The target is the ribonuclease P protein component from Betaproteobacteria.

Target sequence: MAVAGVDLGFRSEHRLRKTDEFSSVFAFRKTLRGKHFNLLHRPNSAATARIGLVIAKKFVRSAVNRNLIRRIVRESFRLSRSKLPQSDIVVRVSVRMDTPDRHVLRAEIDELFARLT

Starting binder sequence: MSEENIEEIRRRIVEDLEEYMELRASLQRKFEKILEELVEEIKNAKSKEEIKEIRDEAKYYINVMEDVKETITEDYKELLKV

In silico complex, binder last:
Amino acid sequence: MAVAGVDLGFRSEHRLRKTDEFSSVFAFRKTLRGKHFNLLHRPNSAATARIGLVIAKKFVRSAVNRNLIRRIVRESFRLSRSKLPQSDIVVRVSVRMDTPDRHVLRAEIDELFARLT
Amino acid sequence: MSEENIEEIRRRIVEDLEEYMELRASLQRKFEKILEELVEEIKNAKSKEEIKEIRDEAKYYINVMEDVKETITEDYKELLKV
Repeated sequence: MAVAGVDLGFRSEHRLRKTDEFSSVFAFRKTLRGKHFNLLHRPNSAATARIGLVIAKKFVRSAVNRNLIRRIVRESFRLSRSKLPQSDIVVRVSVRMDTPDRHVLRAEIDELFARLT
Repeated sequence: MSEENIEEIRRRIVEDLEEYMELRASLQRKFEKILEELVEEIKNAKSKEEIKEIRDEAKYYINVMEDVKETITEDYKELLKV
């Protein structure tokens, strides 16, 4: 049974799944800070960049809005992936958002990924 | 047939709970390591500016830990819905 929004046919080497790999991103202590997102990152030994998301309910209470943010971030990641270094990346929402503005959020995450390249 | 369905359900729930336990433990250890490093950095800091920067970083990681714990808790609650 797949988590909502996860495509089983997309069992992707681009997803950050192993618990130690996910938790180790935080211990590397490297962060790019945006207005709404922080991008934590750590070099990996995999063939490609991988991504995880942290969207705390206290910041984005609506499940619809959390899913919107996931889609925005994942689409930006997909389009940026070939330029990104071989790194594990965790994108974390860092401020409360009652009414996410998708153009603002997309521009921000695109810039954060560009700063990694 | 029905036994195969029960065994699949059992395996998935056990796997999810074990993964959750492992993730919580790994996160706790990694965040403790971060704070231990920051404590050492404070002991070695030589200026008010350095101390303020390290304090702000510690506050940041304490908040990150809280957010990550909430997120994984909600994610695993969702996975346990059959």

All structures and effects described here come from a structural model, so they are plausible predictions that no measurement has confirmed.

What does the replacement E37->L in the binder's first helix do?

Result: Predicted affinity falls sharply, and the starting sequence remains the working design. E37 forms a salt bridge with target R29, which leucine cannot make. The model no longer places the binder reliably, suggesting that this charge pair helps anchor it.

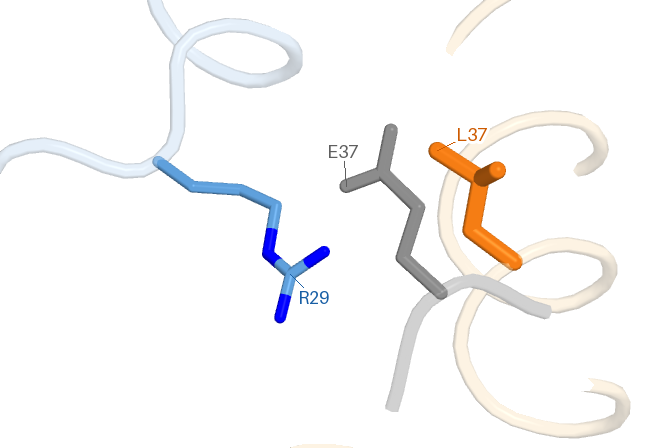
E37->L beside target R29, with the old side chain gray, the new one orange and target residues blue. Throughout, dashed lines are the polar contacts of just the one model drawn; the text counts only contacts that most of the models share.

How does Y60->F, in the second helix, fare?

Result: It is predicted to bind better and becomes the working design. Tyrosine hydrogen-bonds to target T31 and N38 and rests against R33. Phenylalanine lacks the hydroxyl but packs against all three, so this strand surface seems to reward the ring more than the hydrogen bonds.

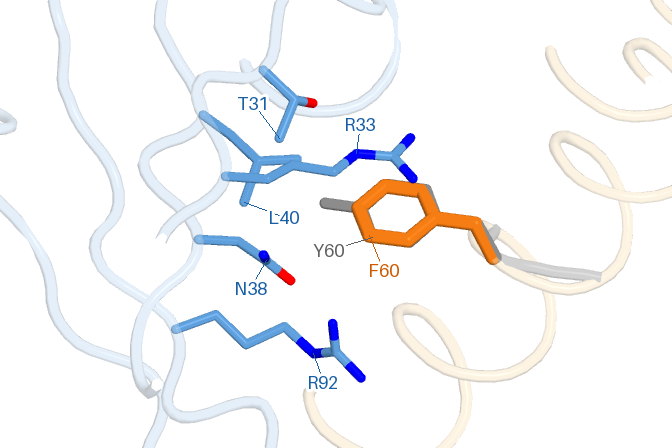
Y60->F with target T31, R33, N38, L40 and R92.

What happens with V64->A in the second helix?

Result: The design is far less likely to bind, by the model, and the replacement is dropped. Valine sits against target F26 and R92; with alanine, no dependable binding arrangement emerges. Removing two methyl groups probably leaves a gap in the interface.

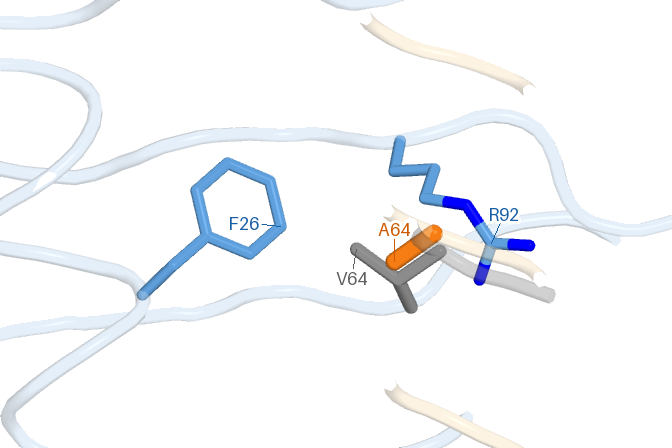
V64->A with target F26 and R92.

What follows from I6->F, early in the first helix?

Result: It is predicted to be harmless but no help, and is not kept. Neither side chain makes lasting contact with the target.

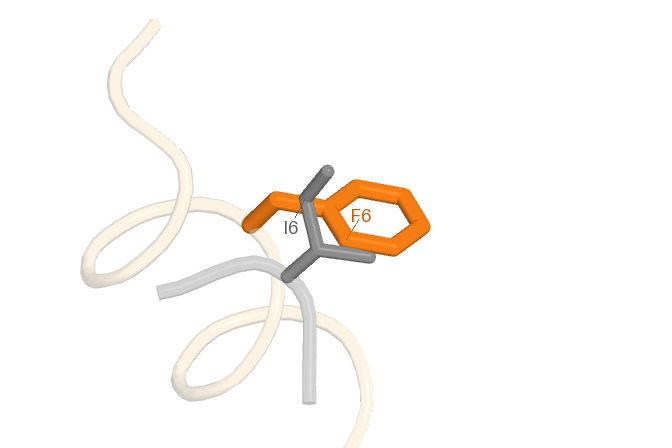
I6->F, with no target residue near enough to draw.

How does N63->Q in the second helix compare?

Result: Predicted affinity holds level, so N63 stays. Asparagine grazes target R92, and the longer glutamine also brushes K58, apparently too lightly to matter.

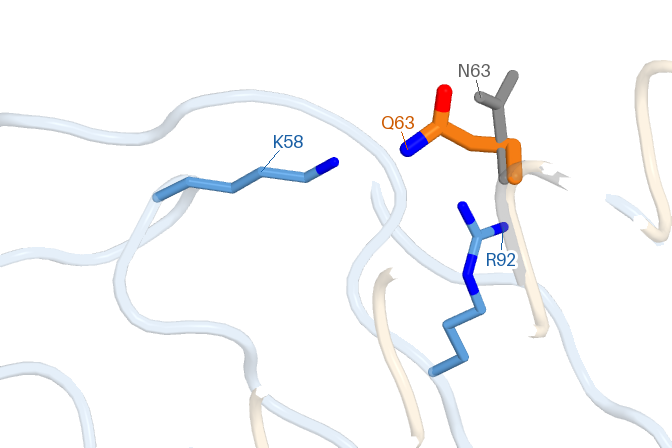
N63->Q with target K58 and R92.

What does L23->T + E74->A do, with one replacement in each helix?

Result: The pair is predicted to bind far worse and is discarded. L23 lies against target T19 and F22, while threonine reaches only T19. Alanine gives up E74's packing and salt bridge with target K57.

Binder S26 also loses its hydrogen bond to target S23, and binder L27 and K30 lose touch with target F22 and S24, respectively. Binder F60 gains contact with target L40, but the first helix seems to loosen. This step cannot divide the blame between the replacements.

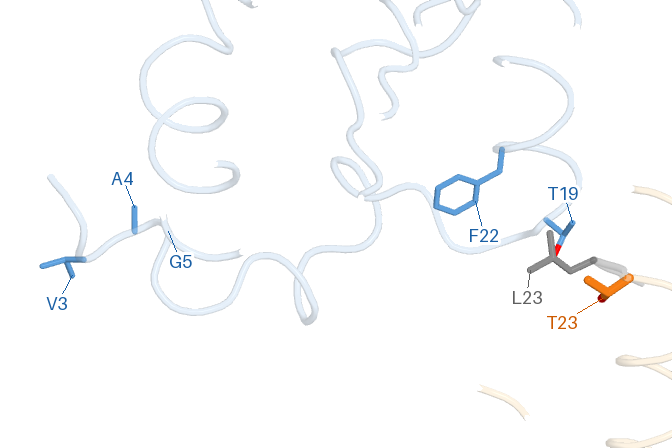
L23->T with target residues including T19 and F22.

What comes of Q28->R + I34->V in the first helix?

Result: Predicted affinity rises, and both enter the working design. Position 28 has no lasting target contact before or after. The smaller valine keeps isoleucine's contacts with target A27 and R29 but loses F26. These contacts do not explain the gain, and neither replacement can be credited alone.

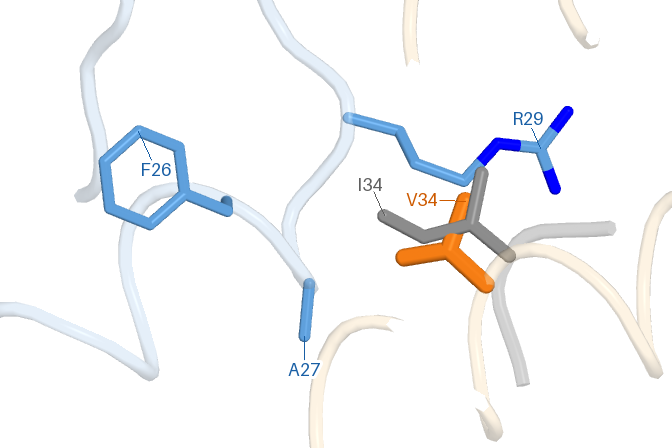
I34->V with target F26, A27 and R29.

What is the effect of E3->G + E66->A, near the N-terminus and in the second helix?

Result: The model sees little difference, and neither is kept. Position 3 does not engage the target. E66 only skims target K58 in the working design, so alanine probably has little to lose.

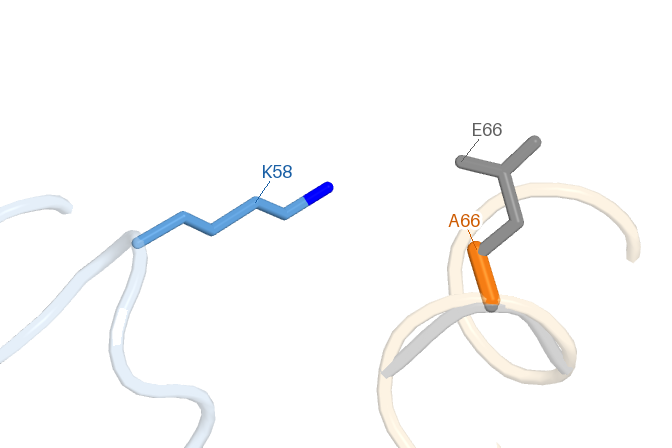
E66->A with target K58.

How does F31->Y in the first helix turn out?

Result: It is predicted to be very harmful, so F31 stays. Phenylalanine packs against target F26, whereas tyrosine hardly meets it, and binder L27 loses contact with target F22. The hydroxyl may be too polar or bulky for this hydrophobic patch.

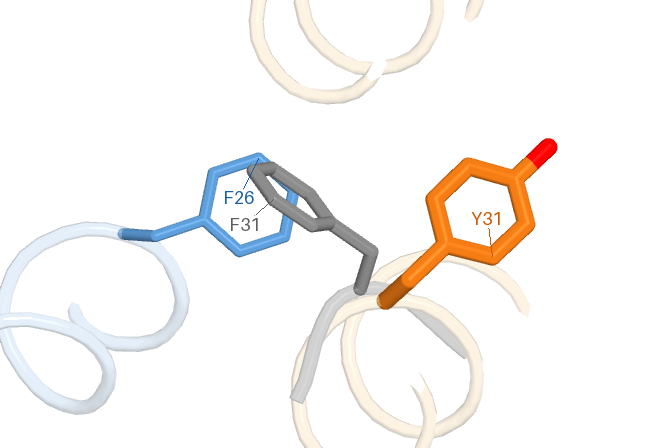
F31->Y with target F26.

What does D16->E in the first helix change?

Result: Predicted binding is about the same, and D16 is retained. Neither acid holds a steady target contact. Elsewhere, binder T71 gains a hydrogen bond to the backbone of target A56, without evident benefit.

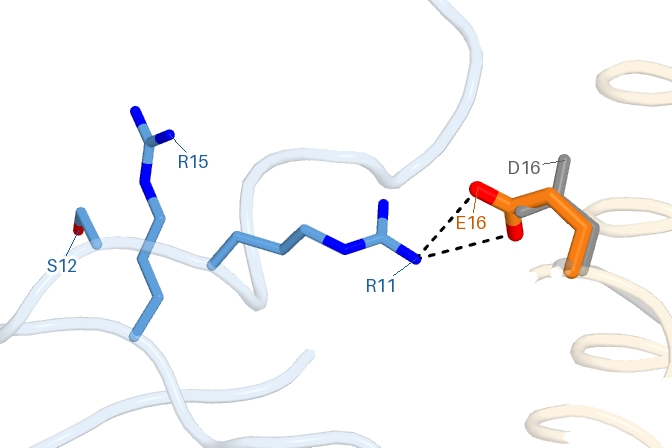
D16->E with target R11, S12 and R15.

What happens with V68->A + I72->V in the second helix?

Result: The pair is predicted to be harmless, with no gain, and is set aside. V68 touches target F22, F26 and V54; alanine keeps only F26. Position 72, previously without steady contact, now meets target K18, as does binder L23. These new contacts may offset the losses.

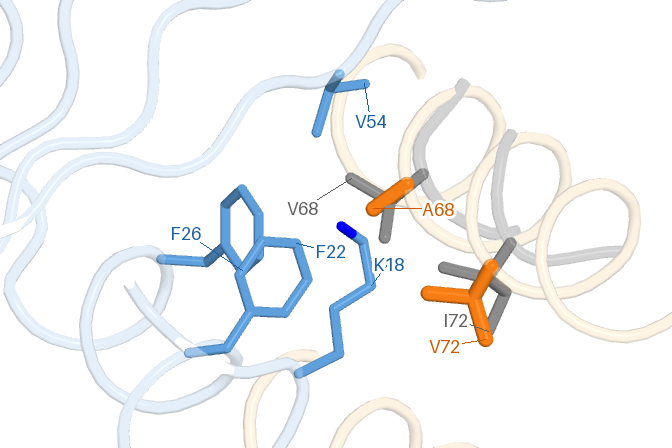
V68->A + I72->V with target K18, F22, F26 and V54.

How does N5->S, in the binder's N-terminal loop, fare?

Result: Predicted affinity barely moves, and the working design stands. Both small polar residues lie away from the target.

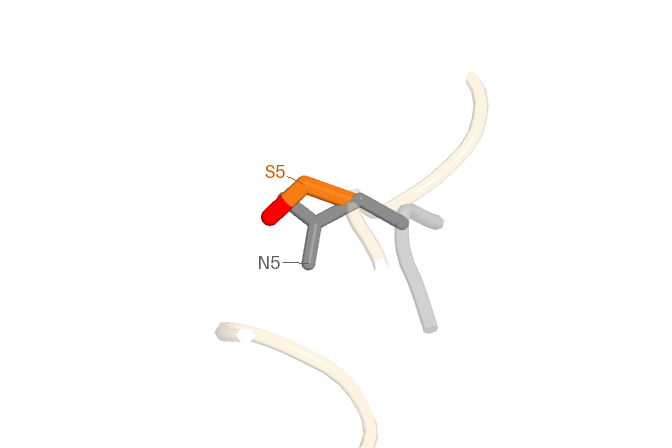
N5->S, with no target residue close enough to show.

What follows from Y61->F + I72->V in the second helix?

Result: The design is about as likely to bind, by the model, and neither is adopted. Either ring at 61 packs against target R29, so the hydroxyl appears dispensable. Position 72 has no stable contact in either form, and a contact gained between binder L23 and target F22 brings no clear advantage.

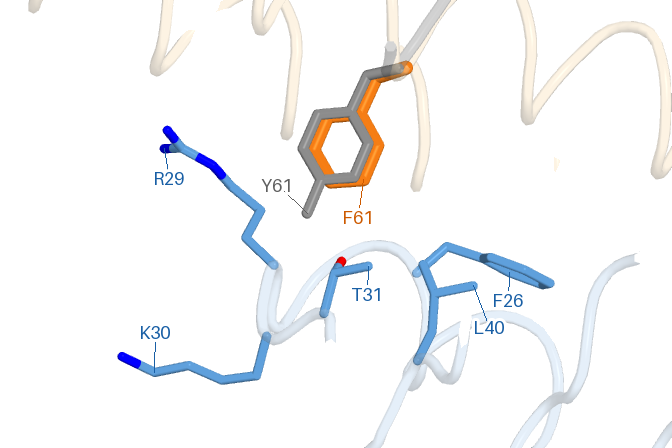
Y61->F with target F26, R29, K30, T31 and L40.

What does I72->V do by itself?

Result: It is predicted to be neutral and is not carried forward. Isoleucine has no steady contact, and valine merely brushes target F22. Its neutrality here suggests that V68->A was tolerable in itself, though that replacement is never tested alone.

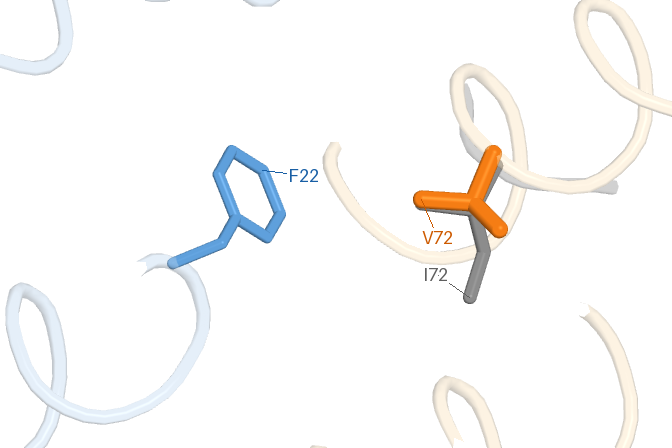
I72->V with target F22.

What about E18->K + N63->S, one in each helix?

Result: Predicted binding is essentially unchanged, and both are left out. The charge reversal at 18 involves no lasting target contact. Serine at 63 grazes target R92 as asparagine does, again suggesting a permissive edge position.

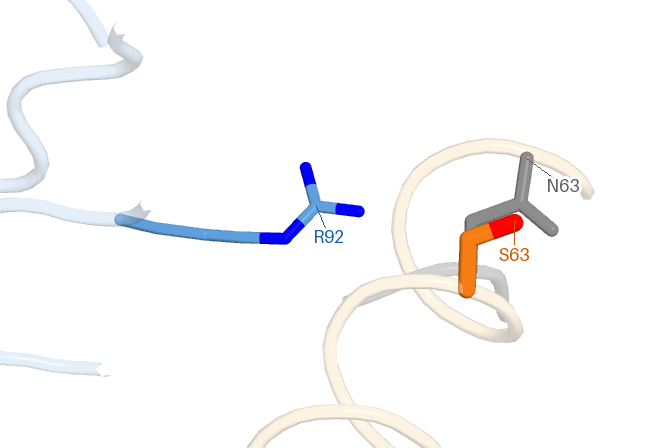
N63->S with target R92.

How does Y76->F, late in the second helix, compare?

Result: Predicted affinity stays about level, so Y76 remains. Tyrosine packs against and hydrogen-bonds to target R15, and phenylalanine keeps neither contact. That interaction evidently contributes little in the model.

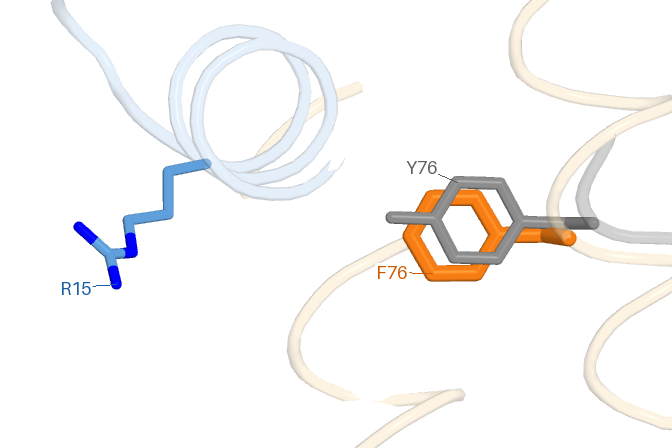
Y76->F with target R15.

What is the effect of L23->H in the first helix?

Result: It is predicted to bind worse and is rejected. Histidine touches target T19 as leucine does, but binder L27 loses target F22, as it did in the step with threonine at 23. Leucine's shape and nonpolar surface may help seat this stretch of helix.

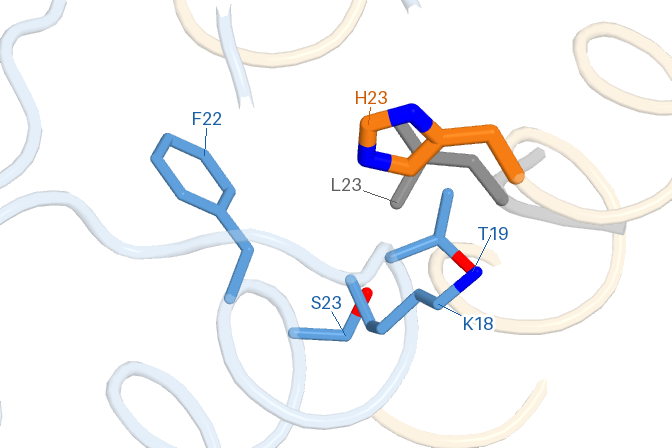
L23->H with target K18, T19, F22 and S23.

The best design overall carries Y60->F + Q28->R + I34->V. It is predicted to bind far better than the start, with a confidently modelled interface.

Final binder sequence: MSEENIEEIRRRIVEDLEEYMELRASLRRKFEKVLEELVEEIKNAKSKEEIKEIRDEAKFYINVMEDVKETITEDYKELLKV

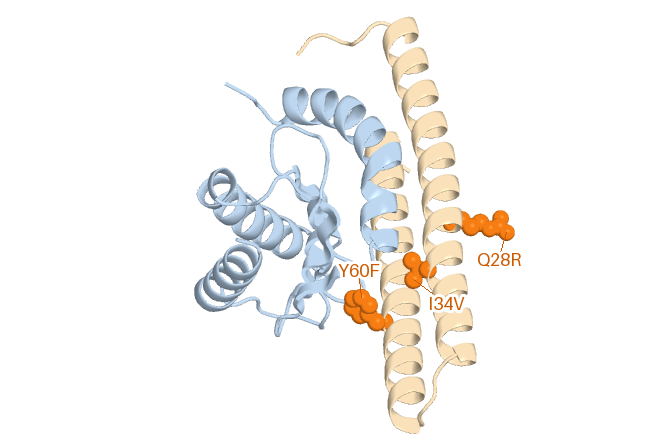
The final complex, with the target pale blue, the binder pale orange and side chains that differ from the start as orange spheres.

The predictions favor a close hydrophobic fit over target F22 and F26, supplied by binder L27, F31, V64 and V68, with L23 alongside at target T19. They favor phenylalanine over tyrosine both at binder 31 and at binder 60, which rests on target R33 and N38. Valine at 34 suits target A27 and R29, at least together with binder R28.

Around this patch, the model favors acids facing the target's basic residues. Binder E37, E41 and E57 pair with target R29, binder D67 with target K58 and R92, and binder E74 with target K57, though only E37 is tested alone. Binder positions 3, 5, 6, 16, 18, 61, 63, 66, 68, 72 and 76 tolerate the replacements tried, without predicted gain. The changes to avoid, by the model, are leucine in place of the acid at 37, shrinking V64 to alanine, adding a hydroxyl to F31 and putting a polar residue at 23.